# Nanobody mutations against an HPr family phosphocarrier protein

The target was an HPr family phosphocarrier protein from Eubacteriales.

Target sequence: MVTRRIRLETINDVKSFNTKAIHCPYELDLVSGRYKIDGKSIMGIFSLDLSQPIELHLYCEENDPVVKEFDEFAV

Starting nanobody (VHH), numbered sequentially along the chain: QVQLQESGGGLVQAGGSLRLSCAASGSTSNIRAMGWYRQAPGKQRELVAVINSRIILYADSVKGRFTISRDNAKNTVYLQMDSLRPEDTAVYYCNAYERSYYSTTYWGQGTQVTVSS

Structure prediction before any mutation:
């Protein structure tokens, strides 16, 4: 499992993230405090407090090339 | 439990307008996101619009024509649909997402929108 601290500040960030997430072959979760949501769910993403950085949990190997797809959201 | 009740659907001519309402009742304190989906015959249910306290997202097919809004005092979300086209014909479903330890989604029963040419 790979973890990254990310920020989804704008509506374009959310759209870009969700597009990448739904095409990602691995499970991924977004974690904010005690809340964990399916990062492929647009309704789940919208339920989080996006004014704060959140934690991406990506269920793949550290060296998987898919990890770079999410670098643009990293903080 | 949360119950969602849609209203405002109907038959309208192309170019016309409708306003959908979805009232949420029950234990609504953890509802952080609400939205609208639609399902045309023979197609998969698709997102139309979603709103939270900060941002709104529209499907590309409705952007500029549909407006989602929320009245927190009434726990109600609205979908103003302008410049309606026959391809907007579908059952429209209200959806709410409860942020909790076991995150739960709620659906309304749906309201039919039919746009005639």

All structures and changes in binding described here were predicted by computation, not measured.

## Trial 1: N95->L

Introducing N95->L into the starting design gave a large decline in predicted binding. The binder's N95, in CDR3, had packed against M43 on a target helix, and with leucine no reliable pose was found. A hydrophobic residue might seem a natural partner for methionine, but this spot may need asparagine's compact shape or its polar amide. The starting design was kept.

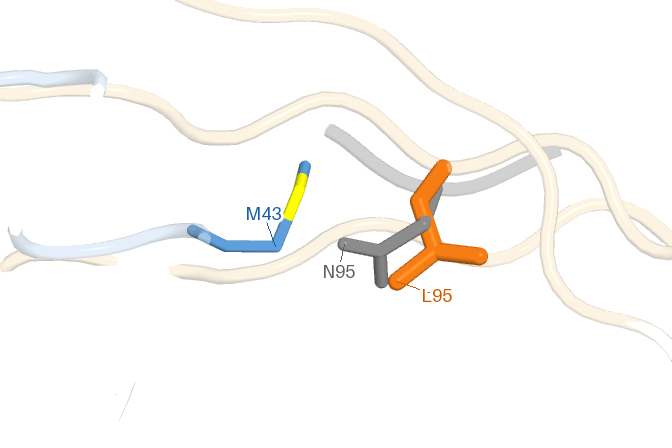
N95->L beside target M43, with the old side chain in gray, the new one in orange and the target in blue. Each close-up shows one of several predicted models, with close polar atoms joined by dashes; a bond that most other predictions lack is treated as absent in the text.

## Trial 2: Y97->F/S100->G

Relative to the best design so far, Y97->F/S100->G strengthened the predicted association with the target. In CDR3, F97 lay against target I37, M43, G44 and S47 just as tyrosine had, while position 100 only grazed target Y35 before and after. Losing the hydroxyl may suit this largely nonpolar patch, or glycine may let the loop settle more easily; their effects could not be separated. Both mutations were carried forward.

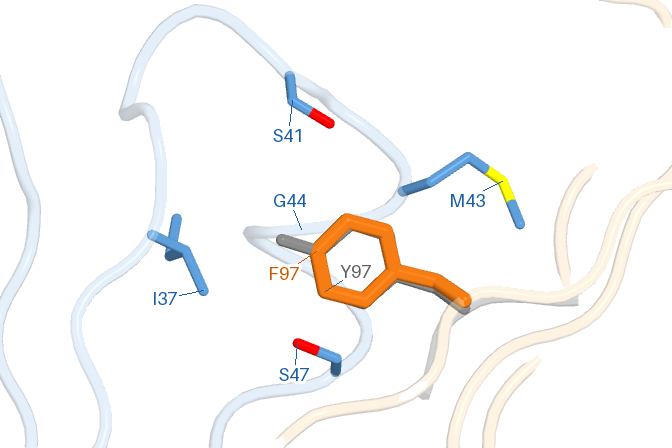
Y97->F with target I37, S41, M43, G44 and S47.

## Trial 3: Y102->V

With Y102->V, predicted binding held about steady. Neither tyrosine nor valine at this CDR3 position made lasting contact with the target, so the aromatic ring apparently added little to the interface. The mutation was not kept.

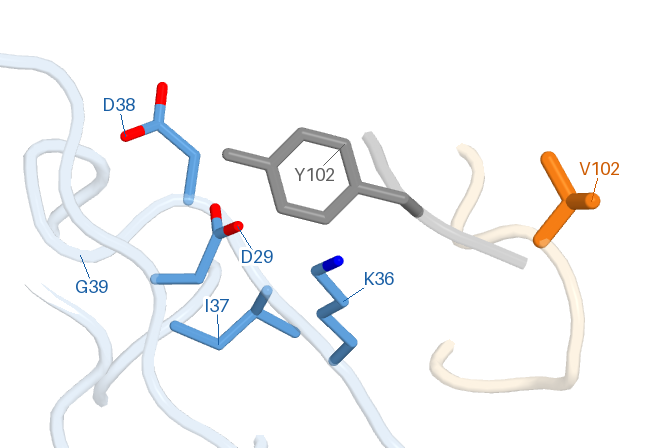
Y102->V with target D29, K36, I37, D38 and G39.

## Trial 4: G35->F/I55->T

Compared with the best design so far, G35->F/I55->T made the modelled interaction neither clearly stronger nor weaker, although the binder adopted a different pose. In CDR1, G35 had only brushed target M43, whereas F35 packed against M43 and F46. In CDR2, I55 had rested on target F46, whereas T55 lay against target L50 and hydrogen-bonded to its backbone. The new contacts seem to have replaced the old arrangement without improving on it, and neither mutation was kept.

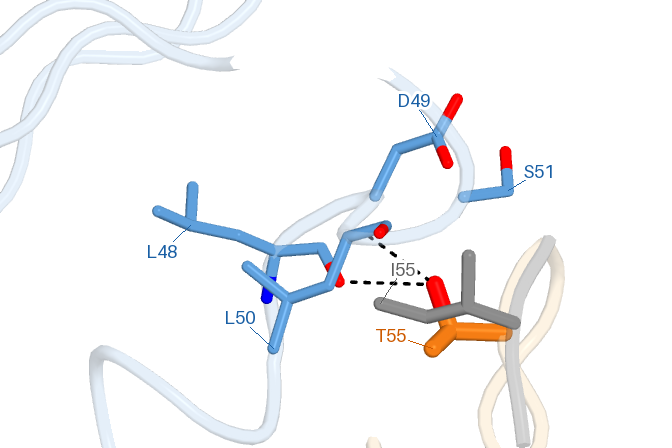
I55->T with target L48, D49, L50 and S51, the old binder laid onto the new pose.

## Trial 5: N52->A

The N52->A variant's affinity was estimated to be far lower than that of the best design so far. In CDR2, N52 had both packed against target F46 and hydrogen-bonded to its backbone. Alanine has no side-chain group for such a bond and offers less surface, and the variant had no dependable pose. This suggested that the asparagine helps fix CDR2 against the target helix, and it was retained.

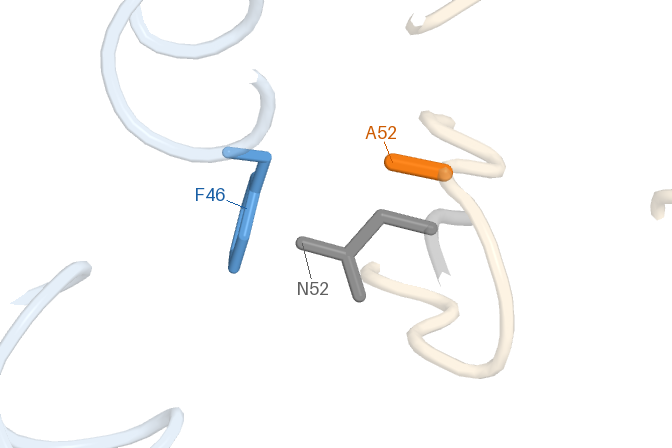
N52->A beside target F46.

## Trial 6: I51->W

With I51->W present, the binder's predicted hold on the target loosened sharply. I51 in CDR2 had made only glancing contact with target F46, and the tryptophan variant could not be placed with confidence. Losing so slight a contact hardly explains the result. The broad, rigid ring may instead have disturbed the loop carrying the binder's V50 and N52. The mutation was discarded.

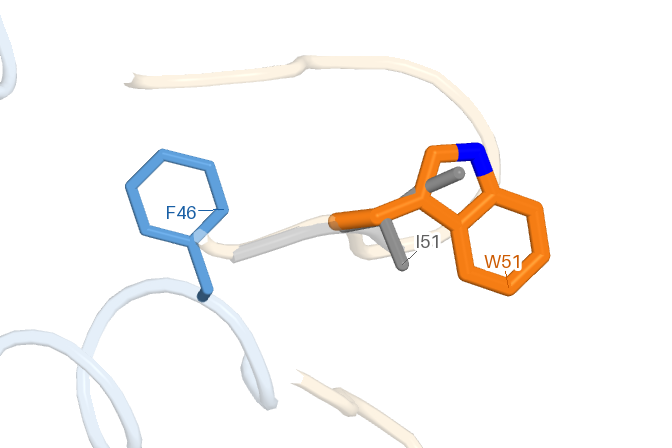
I51->W near target F46.

## Trial 7: R32->S/L57->M

Introducing R32->S/L57->M brought a steep decline in computed binding. R32 in CDR1 had rested on target S47, and L57 in CDR2 had packed among target I11, K15, I42 and F46. No reliable pose remained. Serine removes most of arginine's reach, and methionine trades a branched side chain for a more flexible one, so either could have contributed. Both were dropped.

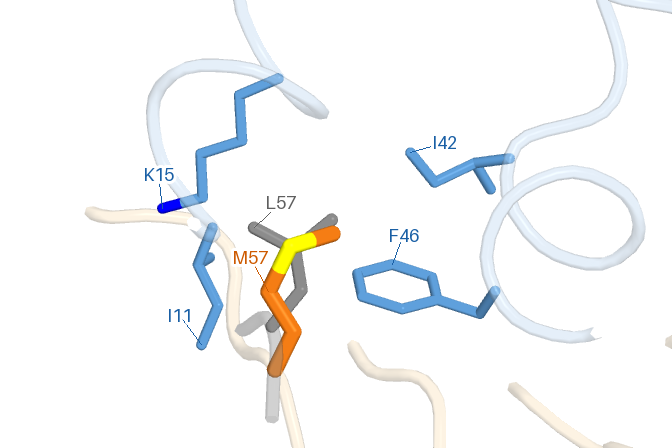
L57->M with target I11, K15, I42 and F46.

## Trial 8: N95->G/Y102->T

Relative to the best design so far, N95->G/Y102->T weakened the predicted association. G95 scarcely reached target M43, which asparagine had packed against, and position 102 still had no stable contact. Elsewhere, the binder's A33, V50 and N52 all lost their packing on target F46, while A33 gained contact with M43 and R54 hydrogen-bonded to the backbone of target L48.

Position 95 was the likelier cause, since valine had been tolerated at 102, though this trial did not isolate it. Together with the leucine result, it suggested that asparagine's particular fit helps seat the binder. Neither mutation was kept.

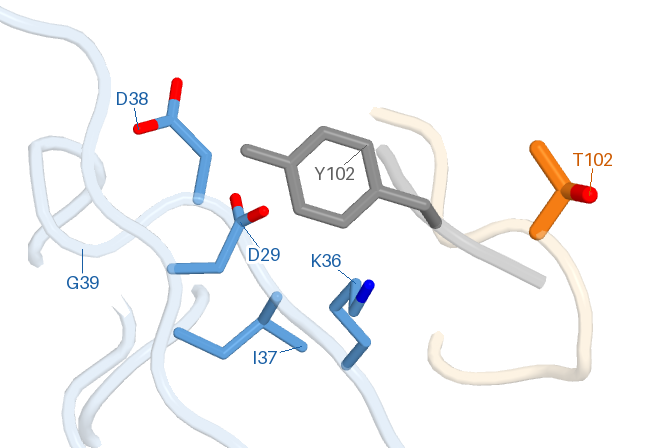
Y102->T with target D29, K36, I37, D38 and G39.

## Trial 9: I51->L

With I51->L, modelled binding stayed about level. Leucine skimmed target F46 just as isoleucine had. Unlike tryptophan, it preserves the size of the original side chain, which probably left CDR2 undisturbed. I51 was retained.

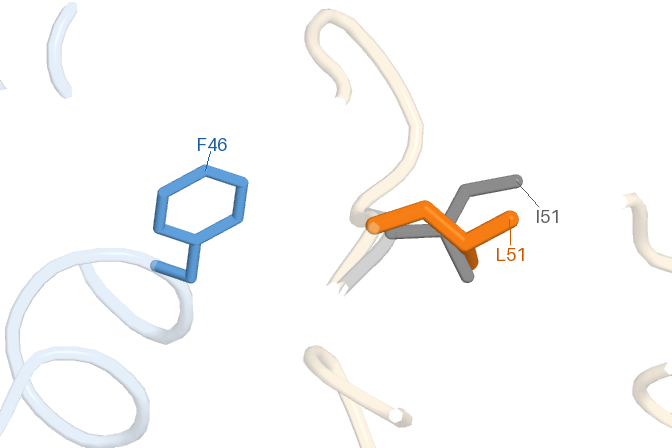
I51->L near target F46.

## Trial 10: F97->L

Against the best design so far, F97->L made the predicted interaction much weaker. The binder's F97 had covered target I37 on a strand and M43, G44 and S47 on a helix, and leucine yielded no trustworthy pose. Hydrophobicity alone was evidently not enough. A flat ring probably suits this patch because G44, having no side chain, lets it lie close to the helix. F97 stayed.

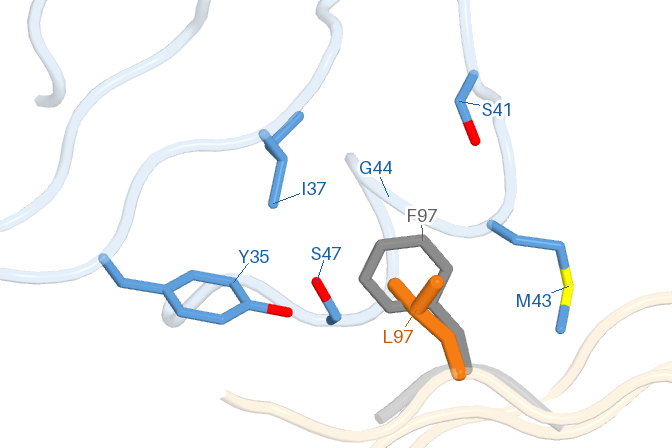
F97->L with target Y35, I37, S41, M43, G44 and S47.

## Trial 11: R99->L

The R99->L variant's affinity was estimated to be higher than that of the best design so far. In that design, R99 in CDR3 had packed against target Y35 and S47. Leucine kept those contacts and also engaged target L48. An aromatic ring and another leucine plausibly make better neighbors for a compact nonpolar side chain than for a long, charged one. The mutation was carried forward alongside F97 and G100.

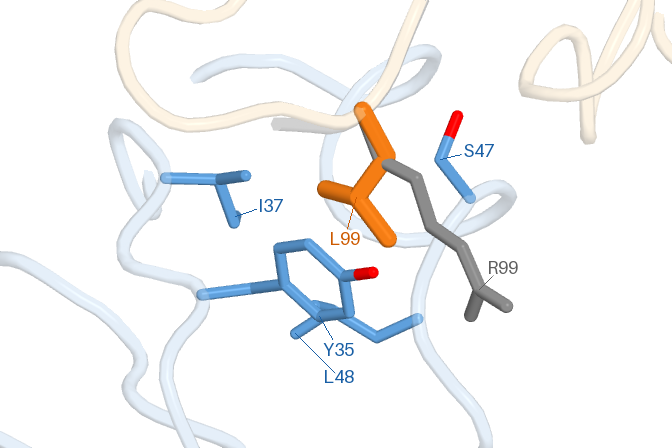
R99->L with target Y35, I37, S47 and L48.

## Trial 12: M34->T

With M34->T in place, the binder's predicted grip was essentially unchanged. Methionine and threonine at this CDR1 position both made only marginal contact with target M43. This side chain usually points into a nanobody's core, which may be why the interface hardly responded. The mutation was not adopted.

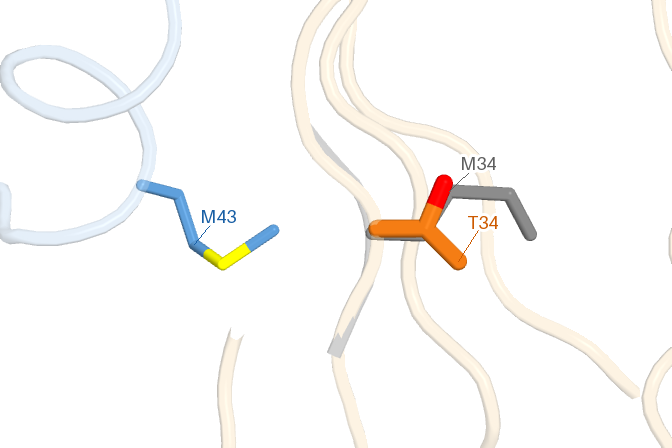
M34->T near target M43.

## Trial 13: R54->K

Introducing R54->K produced no real shift in predicted binding. R54 in CDR2 had hydrogen-bonded to the backbone of E9 in a target loop, whereas lysine lost that bond and only brushed target S51. The bond therefore appeared dispensable, at least when the side chain stayed long and positively charged. R54 was retained.

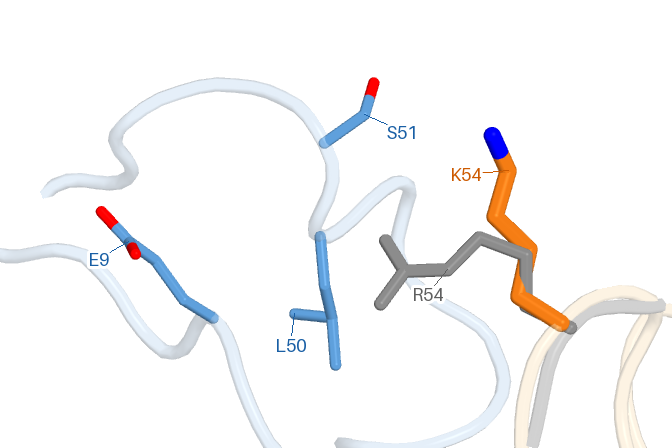
R54->K with target E9, L50 and S51.

## Trial 14: F97->S

Relative to the best design so far, F97->S weakened the computed association. Serine still packed against target M43 and formed a hydrogen bond to its backbone, but gave up the ring's contacts with I37, G44 and S47. The binder's L99 also came away from target S47 and L48, suggesting that the ring supports neighboring CDR3 contacts. The new bond did not make up for these losses, though it may explain why serine fared less poorly than leucine. The mutation was dropped.

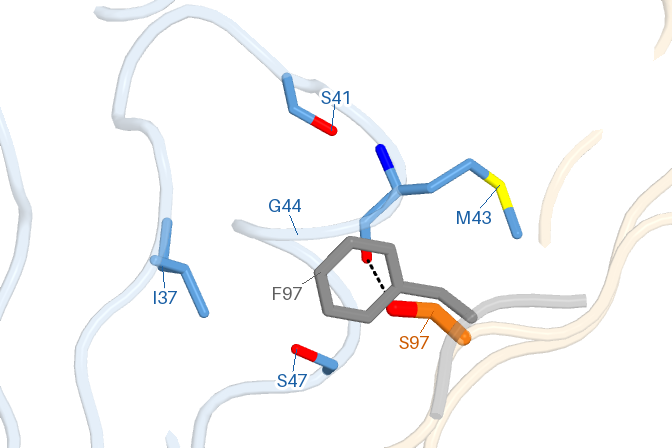
F97->S with target I37, S41, M43, G44 and S47.

## Trial 15: R32->L

With R32->L, predicted binding became far looser. The binder's R32 had packed against target S47, and the leucine variant had no credible pose. That contact does not readily explain so large an effect, but arginine's length or charge may matter at this site. The result also showed that changing R32 alone could be highly disruptive, leaving the effect of the earlier L57->M unresolved. R32 stayed.

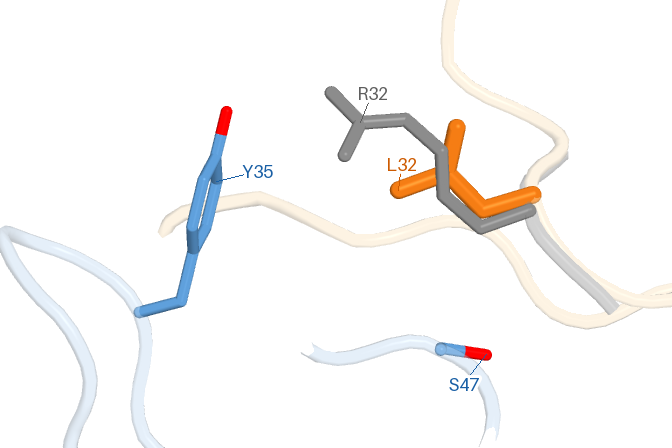
R32->L with target Y35 and S47.

## Trial 16: R54->L

Compared with the best design so far, R54->L made the modelled interaction weaker. Leucine lost arginine's hydrogen bond to the backbone of target E9 and found no lasting contact in its place. Lysine had lost the same bond at no clear cost, so the bond alone was an unlikely explanation. A long, positive side chain may simply suit this spot near the acidic E9 better than a nonpolar one. The mutation was discarded.

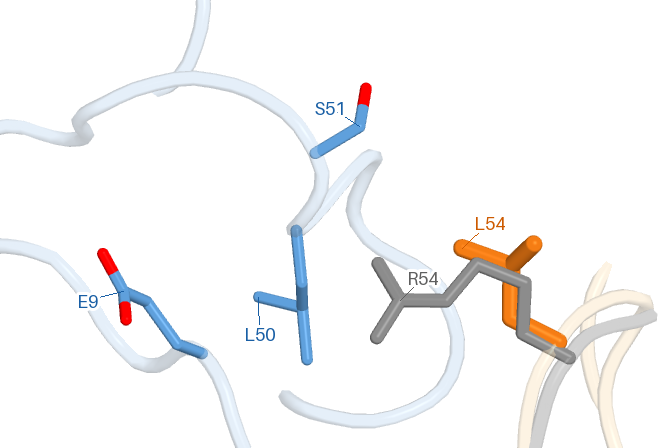
R54->L with target E9, L50 and S51.

## Trial 17: I55->M

The I55->M variant's affinity was estimated to exceed that of the best design so far. I55 in CDR2 had packed only against target F46, while methionine kept that contact and extended to target T10, I11 and V14. Its longer, unbranched side chain appeared to bridge the mostly hydrophobic surface between F46 and the helix bearing I11 and V14. The mutation was carried forward.

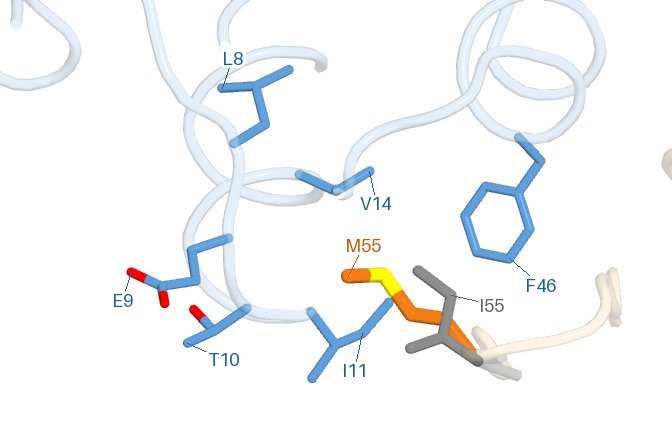
I55->M with target L8, E9, T10, I11, V14 and F46.

## Trial 18: M34->T/T104->V

With M34->T/T104->V present, the binder's predicted hold stayed much the same. Position 34 again only grazed target M43, and position 104 in CDR3 had no persistent contact as either threonine or valine. The binder's M55 lost its packing against target V14 without an evident penalty, suggesting that this contact was not essential. Neither mutation was kept.

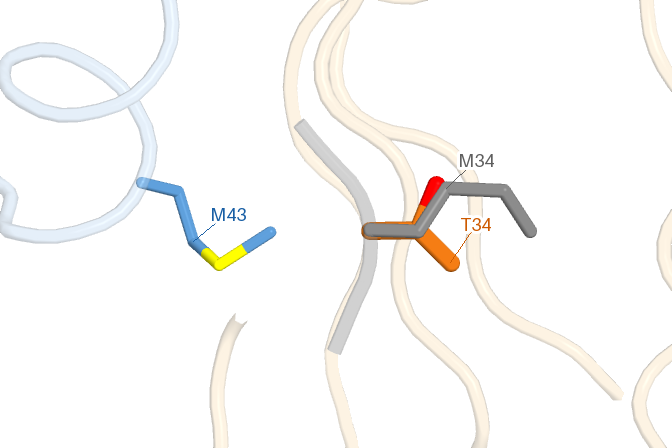
M34->T near target M43.

## Trial 19: I51->R

Introducing I51->R left predicted binding about where it was. Like isoleucine and leucine, arginine at this CDR2 position made only slight contact with target F46. Its tolerance suggested that tryptophan's problem had been rigid bulk, since a long but flexible side chain could be accommodated even with a charge. The mutation was not adopted.

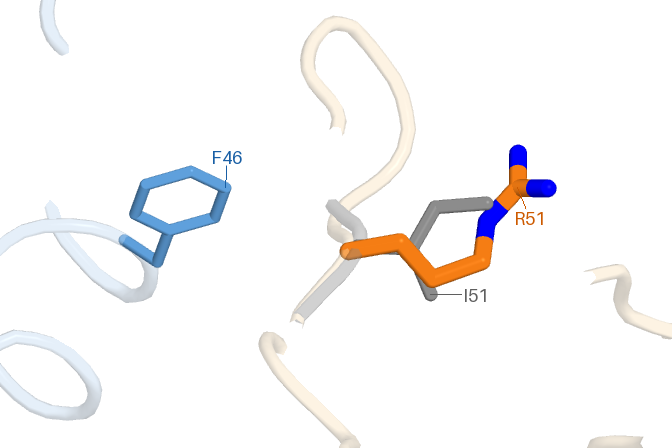
I51->R near target F46.

## Final design

The best design overall carried I55->M/Y97->F/R99->L/S100->G. It was predicted to bind far better than the starting nanobody, and its interface was modelled with confidence.

Final sequence: QVQLQESGGGLVQAGGSLRLSCAASGSTSNIRAMGWYRQAPGKQRELVAVINSRMILYADSVKGRFTISRDNAKNTVYLQMDSLRPEDTAVYYCNAFELGYYSTTYWGQGTQVTVSS

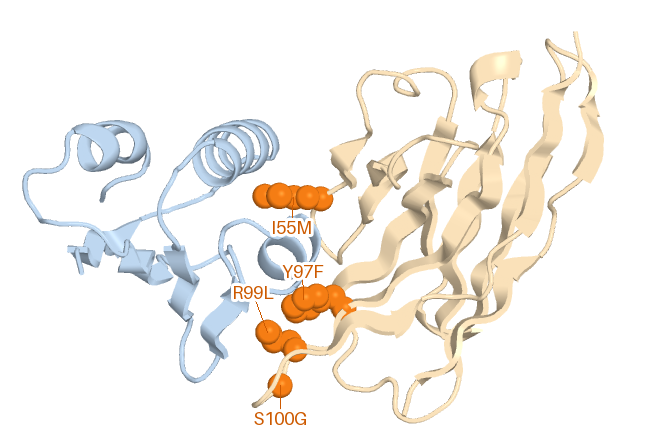
The whole final complex, with the target in pale blue, the binder in pale orange and side chains that differ from the start as orange spheres.

## What this target wants from a binder

The predictions favored a binder that closely covers the target helix carrying M43, G44, F46 and S47, then extends nonpolar packing to either side. On one side, they favored an aromatic ring at binder position 97, over target I37 and G44, and leucine at 99, against target Y35 and L48. On the other, they favored a long, flexible hydrophobic residue such as methionine at 55, reaching from target F46 toward I11. The binder's A33, Y37, V50 and L57 completed the packing, though none was tested alone. Its framework K63 remained near the like-charged target K15, with untested consequences.

The predictions also favored keeping several polar binder residues: N52 for its bond to the target's F46 backbone, N95 against M43, R32 against S47, and arginine or lysine at 54. Changes tried at binder positions 34, 102 and 104 offered no evident gain.

The changes to avoid, on these predictions, were removing the ring at 97, cutting back N52, placing tryptophan at 51, and putting leucine at 32, 54 or 95. Added hydrophobicity was favored where the side chain reached more of the target's nonpolar surface while preserving the contacts around the central helix.